# Side-chain recognition between a minibinder and 3-dehydroquinate dehydratase

The target is a bacterial 3-dehydroquinate dehydratase.

Target sequence: MSTKNKILILNGPNLNLLGKREPTIYGSQDFESYFEEIKQKYEEVAELYYFQSNIEGEMIDKIHEIGFDFDGIVLNAGAYTHTSIAIADALAAVTTPTIEVHISNVHKREAFRHKSYLSANCVGVMAGFGLYGYQMAIDFLLQQQ

Starting minibinder: HRRRLDLDVIEIIVADGGFELRARRPLDPRFIEAFARLAQRAVAGEPERVRAELRALLERYRAELRR

Modelled complex:
Amino acid sequence: MSTKNKILILNGPNLNLLGKREPTIYGSQDFESYFEEIKQKYEEVAELYYFQSNIEGEMIDKIHEIGFDFDGIVLNAGAYTHTSIAIADALAAVTTPTIEVHISNVHKREAFRHKSYLSANCVGVMAGFGLYGYQMAIDFLLQQQ
Amino acid sequence: HRRRLDLDVIEIIVADGGFELRARRPLDPRFIEAFARLAQRAVAGEPERVRAELRALLERYRAELRR
Repeated sequence: MSTKNKILILNGPNLNLLGKREPTIYGSQDFESYFEEIKQKYEEVAELYYFQSNIEGEMIDKIHEIGFDFDGIVLNAGAYTHTSIAIADALAAVTTPTIEVHISNVHKREAFRHKSYLSANCVGVMAGFGLYGYQMAIDFLLQQQ
Repeated sequence: HRRRLDLDVIEIIVADGGFELRARRPLDPRFIEAFARLAQRAVAGEPERVRAELRALLERYRAELRR
């Protein structure tokens, strides 16, 4: 097969600080370094792309940009998970399937964090597996092809 | 149509509209990959067979960690 699957990893607010704060909770590895590791791991089977923004509209624009061409989105929307109807609508409007990822288990936190506006428009949710959750999502998306 | 596998440490829900895989508590990094592989098999439609393997993996996990 000469055509590789294209998968976007899309991180929302504050995830650009992973590895710089709270390293005892999330480890000392920043996400950019982790992304390079998994990009290498999947090099033969997938083209991995990364985008992070704290800005809701930029996330929406990115979803629109690739959402009719890419084979998958691995989405960690941060707090927008619990508040953004706009991102939910963007996911519903495009054809690219999305898996929702959370580094920690959000159901052990405040009641308002138990609600995801996004998961109804995602093919699955993976929560509480740390950074490995991203690889789980990639593996799932590649198996569905 | 909904199936649920809940083993203290990991919850797996498979339904017509999608799936949920959740670790109920932080997992030792040495075991995350093994748990994840079994969870993916459960999502693929083998929940009863995977239940026995998950119990076995959980017993090894508890024994190695010593609390």

All structures and all gains or losses in binding described here are computed predictions, untested by experiment.

## The paired strands

Round 1 makes F19L in the binder's third strand, and predicted affinity decreases. Phe19 forms backbone hydrogen bonds with target Val123 and Val125 and rests against target Val123, Gly124, Met126 and Phe140. Leucine preserves the strand pairing, but its packing shrinks to Phe140. The smaller side chain probably covers this nonpolar patch less well than the ring does. The starting design remains the baseline.

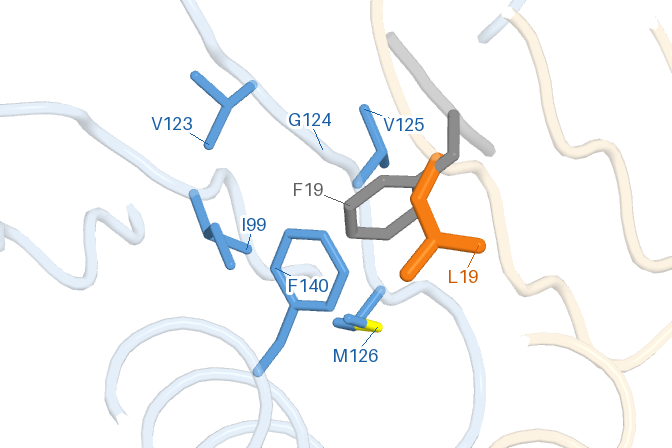
F19L, with the old side chain in gray, the new one in orange, and target residues including Val123, Met126 and Phe140 in blue. Here and below, any dashes link polar atoms that lie close in one sampled model; some don't hold up in repeat predictions, and the text doesn't count them.

Round 2 combines F19L with R22T and is predicted to weaken binding greatly. In the baseline, binder Arg22 lies farther along the same strand, against target His107. The variant cannot be placed reliably, so its contacts are unknown. Since F19L alone costs less, threonine appears to add to the penalty. Neither mutation is kept.

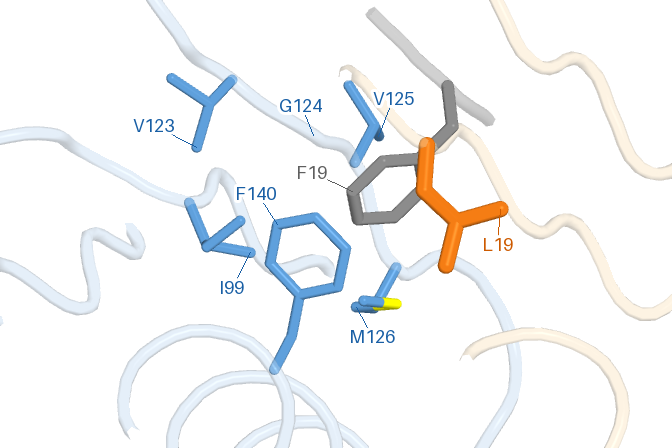
The F19L mutation of round 2, beside target Val123, Met126 and Phe140.

In round 3, A23Y and R24D are strongly disfavored by the calculation and are dropped. Binder Ala23, at the end of the strand, hydrogen-bonds through its backbone to target Asn105 and Ala127 and touches Gly128 and Phe129. Binder Arg24, in the following loop, only grazes target Asn105 and Lys108. No dependable bound structure emerges for the variant. Tyrosine may be too large here, but its effect cannot be separated from the charge reversal next door.

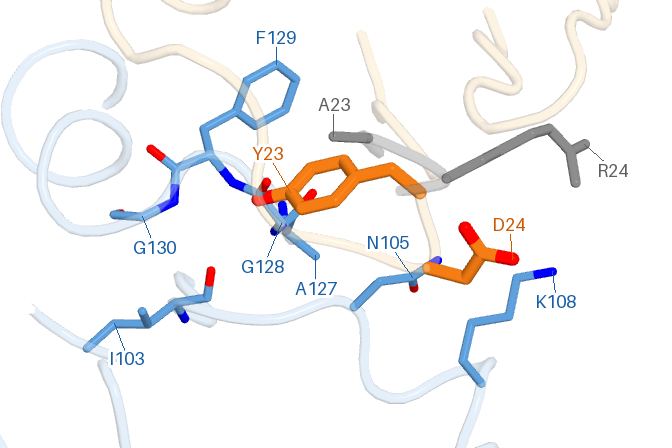
A23Y and R24D, laid onto the baseline pose near target Asn105, Lys108, Ala127 and Phe129.

## The helix and its neighboring strand

Round 4 places Q40L and A44F in the binder's first helix, a pair predicted to stabilize the complex. Gln40 hydrogen-bonds to the backbone of target Met136, while Ala44 has no lasting contact. After mutation, Leu40 lies against target Asp139 and Phe140, and Phe44 reaches target Phe140 and Gln143. Binder Phe19 also picks up target Ile99. Nonpolar packing around Phe140 plausibly outweighs the lost hydrogen bond, although this round cannot apportion the gain. Both mutations enter the baseline.

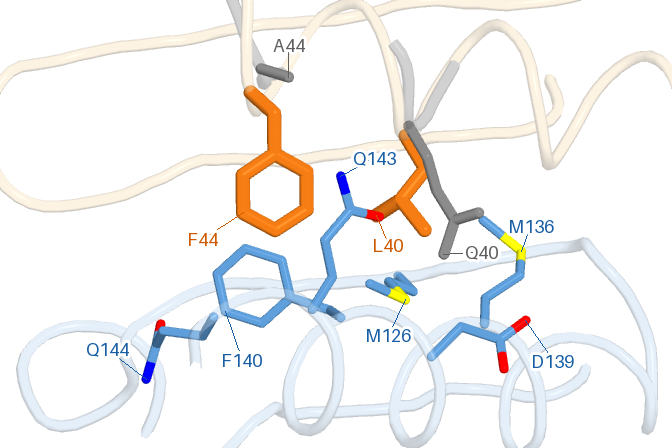
Q40L and A44F, facing target Met136, Asp139, Phe140 and Gln143.

Round 5 tests F19Y, which is predicted to weaken binding and is not kept. Tyrosine retains the backbone hydrogen bonds and the contact with target Phe140, but no longer packs against target Ile99, Val123, Gly124 or Met126. Binder Leu21 also loses target Phe129. An aromatic ring alone seems insufficient: the added hydroxyl may be hard to accommodate on this nonpolar surface and may displace the ring.

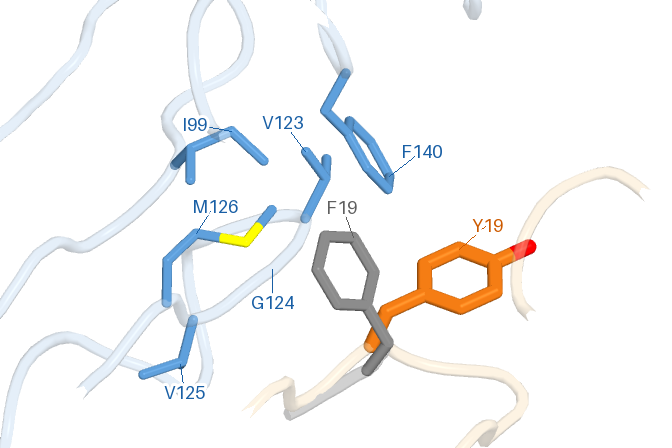
F19Y, with target Ile99, Val123, Met126 and Phe140.

With R22P and L40A in round 6, predicted affinity decreases sharply, and the baseline stands. Binder Arg22 touches and hydrogen-bonds to target His107 in the baseline, and Leu40 covers target Asp139 and Phe140. The variant's position on the target is uncertain. Proline lacks a backbone NH and could distort the strand, while alanine removes most of the leucine's packing surface; either or both may be responsible.

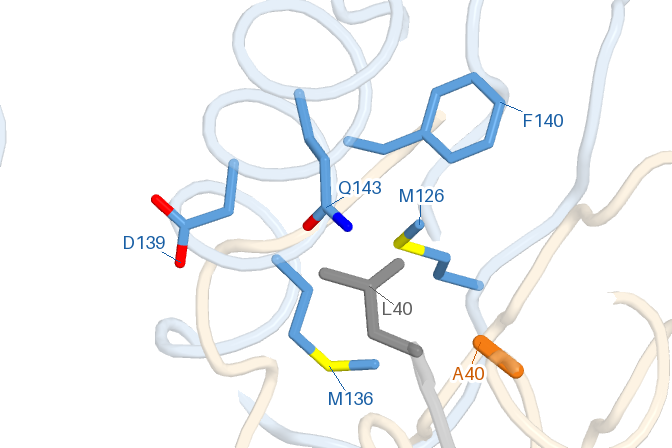
L40A, superimposed on the baseline pose beside target Met136, Asp139 and Phe140.

Round 7 pairs F19V with E33R and is disfavored by the calculation, so neither is retained. Binder Val19 keeps the strand pairing, but its packing is confined to target Phe140. Helix position 33 touches target Tyr132 as either glutamate or arginine. Elsewhere, binder Leu21 loses target Phe129, and binder Arg22 loses its hydrogen bond to target His107. The resemblance to F19L points toward valine, without excluding a cost from E33R.

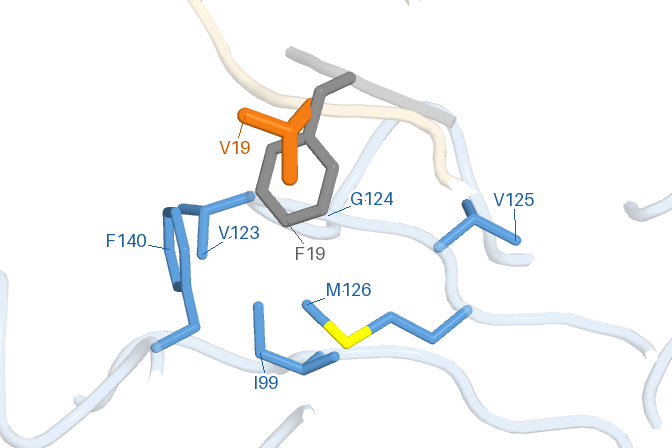
F19V, among target Ile99, Val123, Met126 and Phe140.

The mutations of round 8, G18A and A36P, are predicted to destabilize the complex severely and are discarded. Strand position 18 only brushes target Val123, before and after. In the helix, Ala36 sits against target Tyr132 and Met136, whereas Pro36 keeps only Met136. Binder Phe19 loses target Ile99, although binder Arg24 gains a backbone hydrogen bond to target Lys108. Disruption of the helix by proline is a likely cause, but losing glycine's flexibility could also matter.

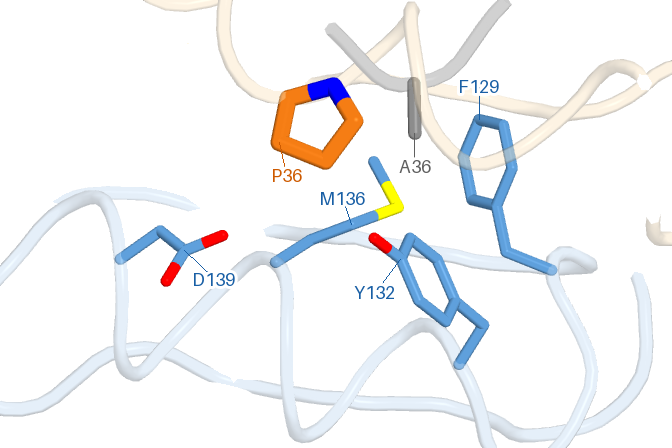
A36P, opposite target Phe129, Tyr132 and Met136.

## Along the target's Val123 to Phe129 segment

Round 9 makes R22E, and predicted affinity is essentially unchanged. This strand position exchanges packing and a hydrogen bond with target His107 for the same kinds of contact with target Asn105. Binder Ile32 and Ala36 also gain contact with target Phe129. One polar partner seems to substitute for another, suggesting that a positive charge is not required here. The baseline keeps Arg22.

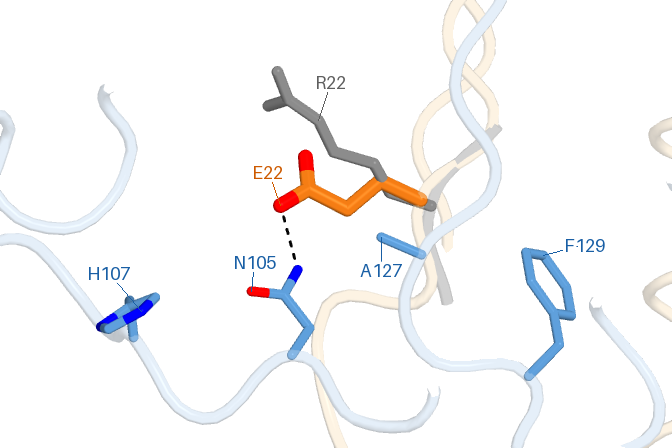
R22E, near target Asn105 and His107.

Round 10 introduces L21V and P29E, which together are predicted to strengthen binding and are carried forward. In the strand, Leu21 contacts target Met126, Phe129 and Met136. Val21 keeps Phe129 and the backbone hydrogen bonds to target Val125 and Ala127, while binder Ala36 gains Phe129. Position 29, at the start of the helix, has no persistent target contact in either form. The contacts do not readily explain the gain. Valine's preference for strands or an effect of glutamate on the helix might contribute, but neither mutation is isolated.

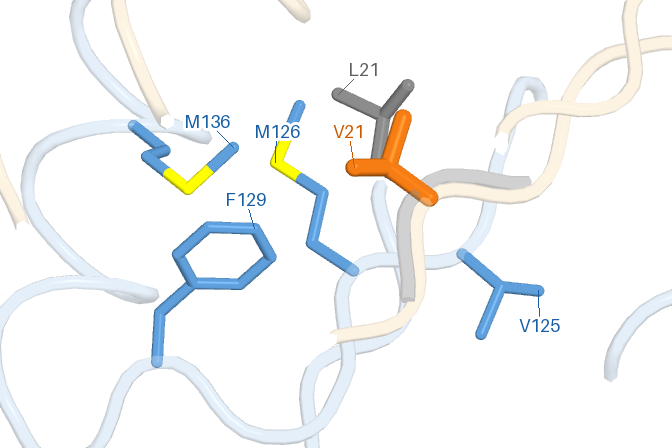
L21V, with target Val125, Met126, Phe129 and Met136.

In round 11, F19L and V43L are predicted to weaken binding substantially, and both are set aside. Binder Leu19 holds the strand pairing and touches target Met126 and Phe140, but gives up packing against Ile99, Val123 and Gly124. Helix position 43 meets target Phe140 as either valine or leucine. The larger residue there does not rescue the loss of the ring and may add crowding of its own.

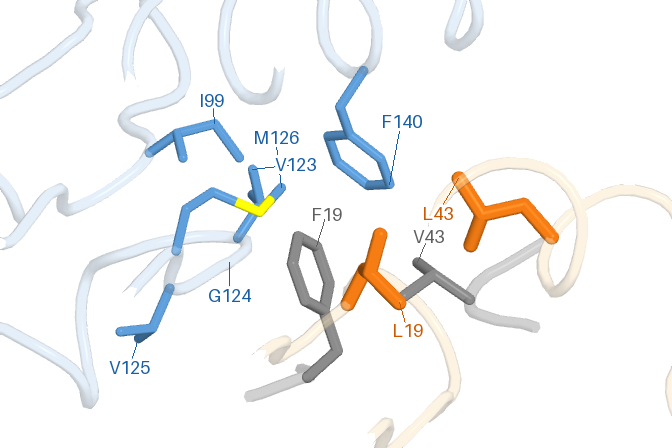
F19L and V43L, beside target Ile99, Val123, Met126 and Phe140.

Round 12 makes the single mutation A23L, and predicted affinity increases. Like alanine, Leu23 forms backbone hydrogen bonds with target Asn105 and Ala127 and lies against Gly128 and Phe129. Binder Ile10 and Leu27 cease to touch Phe129. No new partner accounts for the gain, but leucine may cover the target's ring more effectively, taking over from those neighbors. Leu23 joins the baseline.

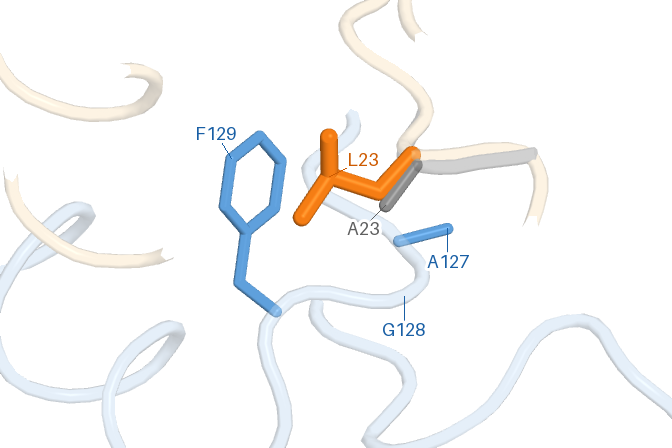
A23L, next to target Ala127, Gly128 and Phe129.

## Around target Tyr132, Met136 and Phe140

Round 13 applies the same substitution to the helix, A36L, and is strongly disfavored by the calculation. Binder Ala36 nestles among target Phe129, Tyr132 and Met136, whereas the leucine variant finds no well-defined binding position. The likely reading is that the helix approaches the target closely here, leaving room for little more than a methyl group. Ala36 stays.

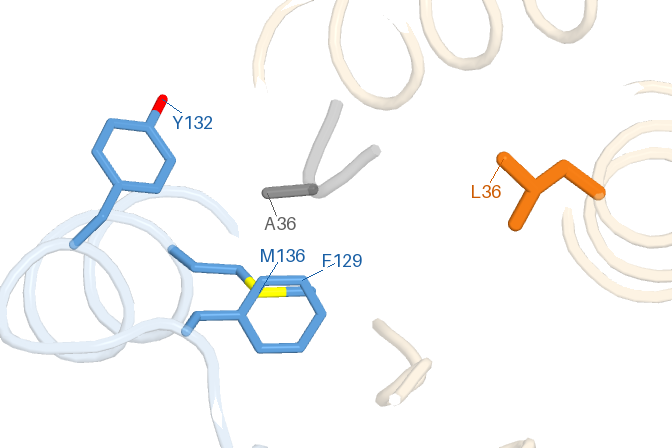
A36L, overlaid on the baseline pose with target Phe129, Tyr132 and Met136.

Round 14 brings R22F and A36Y, with a large decrease in predicted affinity; neither is adopted. Binder Arg22 makes only glancing contacts in this baseline, while Phe22 reaches target Phe112 and Ala127. Tyr36 keeps alanine's partners and adds a hydrogen bond to target Asp139, but binder Glu33 loses target Tyr132. Added contacts therefore need not mean a better fit. Bulk at position 36 may shift the helix, consistent with A36L, though R22F could share the blame.

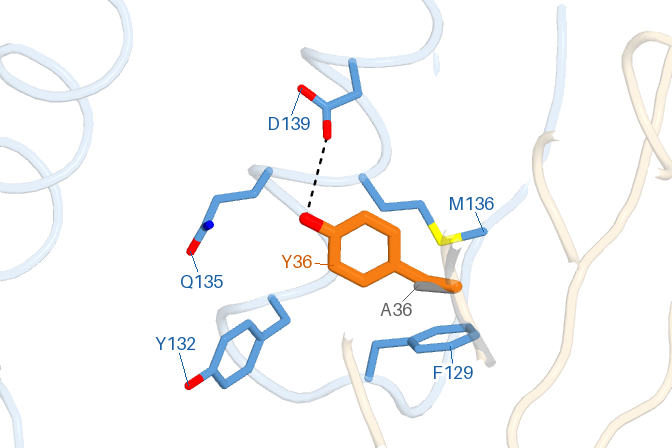
A36Y, among target Phe129, Tyr132, Met136 and Asp139.

F19E and E20D, in round 15, are predicted to destabilize the complex greatly and are rejected. In the baseline strand, Phe19 spans the target patch that includes Ile99, Met126 and Phe140, and Glu20 leans on target Val125. The variant yields no trustworthy bound arrangement. Burying a carboxylate in place of the ring is probably costly, and aspartate, a poor strand former, may compound the problem.

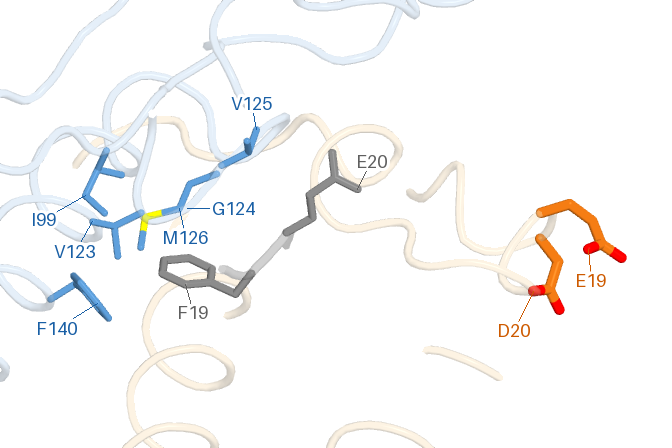
F19E and E20D, laid onto the baseline pose near target Ile99, Val125, Met126 and Phe140.

Round 16 combines E20L with L40R, and predicted binding weakens markedly, leaving the baseline as it is. Binder Leu20 touches target Val125, as glutamate does. In the helix, Leu40 contacts target Met136 and Phe140, but Arg40 retains only Phe140. A charged group seems ill suited to this nonpolar stretch, although the cost of E20L is not known separately.

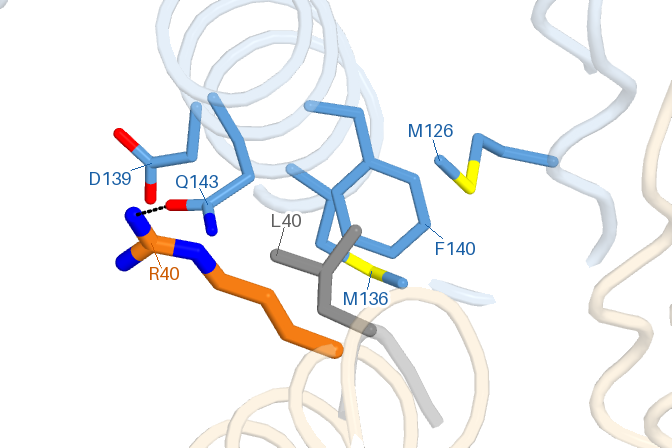
L40R, facing target Met136, Asp139 and Phe140.

Round 17 tries F19T with I32F, a pair that the calculation heavily disfavors and that is not kept. Binder Thr19 maintains the backbone hydrogen bonds but packs only against target Phe140. In the helix, Phe32 keeps isoleucine's contacts with target Phe129 and Tyr132 and adds Gly130. The small, polar threonine probably leaves the ring's site underfilled, while the effect of Phe32 remains unresolved.

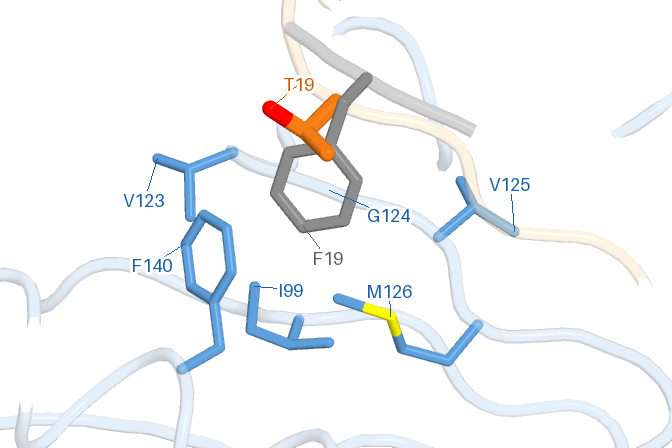
F19T, with target Ile99, Val123, Met126 and Phe140.

## The rim of the helix contact

Round 18 makes H1R and F44A, with little change in predicted affinity. The binder's first residue has no stable contact with the target in either form. Binder Phe44 lies against target Phe140, Gln143 and Gln144, whereas alanine merely skims Gln143. Unless H1R compensates, the ring is dispensable, which suggests that Q40L supplies much of the gain in round 4. The baseline keeps His1 and Phe44.

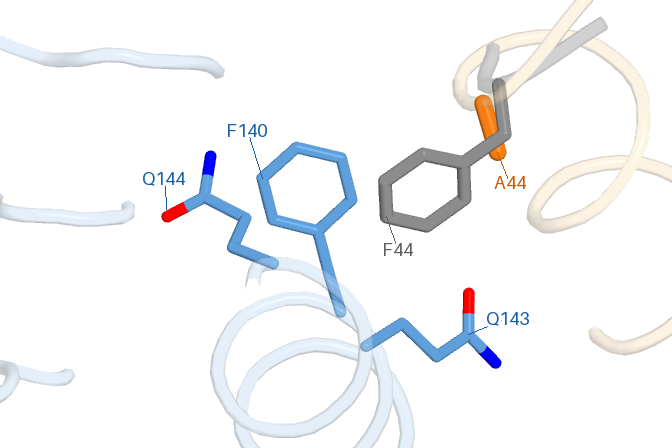
F44A, beside target Phe140, Gln143 and Gln144.

In round 19, E33K and F44M leave the predicted stability of the complex about the same, and neither is carried forward. Binder Lys33 touches target Tyr132 as glutamate does, and Met44 keeps target Phe140 and Gln143 while losing Gln144. Both helix positions appear tolerant. The contact with Tyr132 may depend more on the side chain's methylene groups than on its charge.

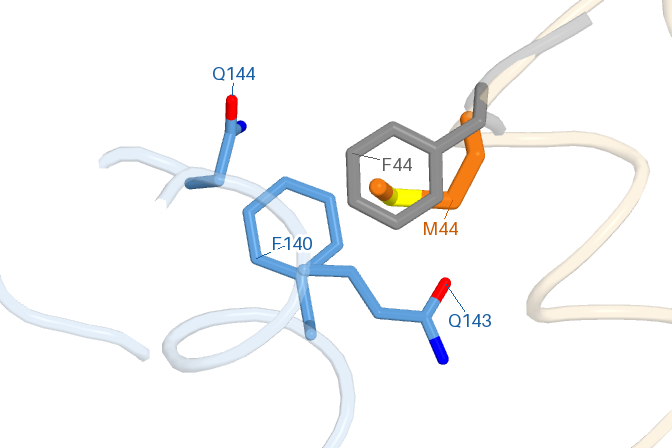
F44M, beside target Phe140, Gln143 and Gln144.

## The interface as a whole

The best design is the baseline set in round 12. It carries L21V, A23L, P29E, Q40L and A44F, and is predicted to bind much more strongly than the starting design.

Final minibinder: HRRRLDLDVIEIIVADGGFEVRLRRPLDERFIEAFARLALRAVFGEPERVRAELRALLERYRAELRR

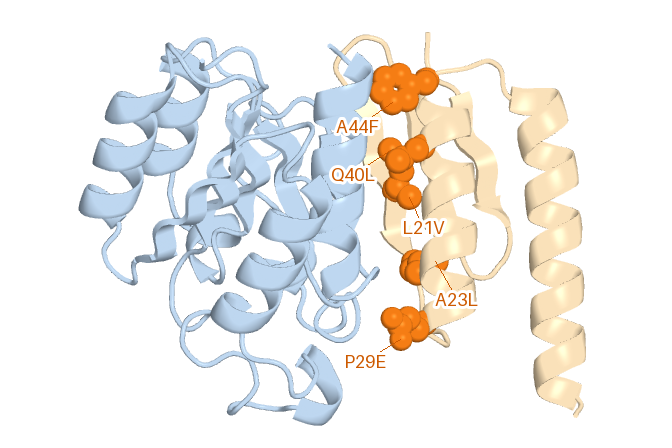
The final complex, with the target in pale blue, the binder in pale orange, and side chains that differ from the start as orange spheres.

The predictions favor a binder strand that pairs through its backbone with target Val123, Val125 and Ala127 and presents nonpolar side chains at positions 19, 21 and 23. Phenylalanine is preferred at 19, where it reaches target Ile99, Met126 and Phe140. Leucine is favored over alanine at 23, against target Phe129, and valine at 21 is favored in combination with Glu29.

On the binder helix, the calculation favors a small alanine at 36, close against target Phe129, Tyr132 and Met136, and a nonpolar leucine at 40, against Met136 and Phe140. Binder Ile32 and Val43 complete this face. Binder positions 22, 33 and 44 appear more permissive, accepting glutamate, lysine, and alanine or methionine, respectively.

The predictions argue most clearly against replacing Phe19, even with leucine or tyrosine, and against enlarging Ala36. On the less direct evidence of paired mutations, they also discourage proline within the contacting strand or helix, tyrosine at 23, and alanine or arginine at 40.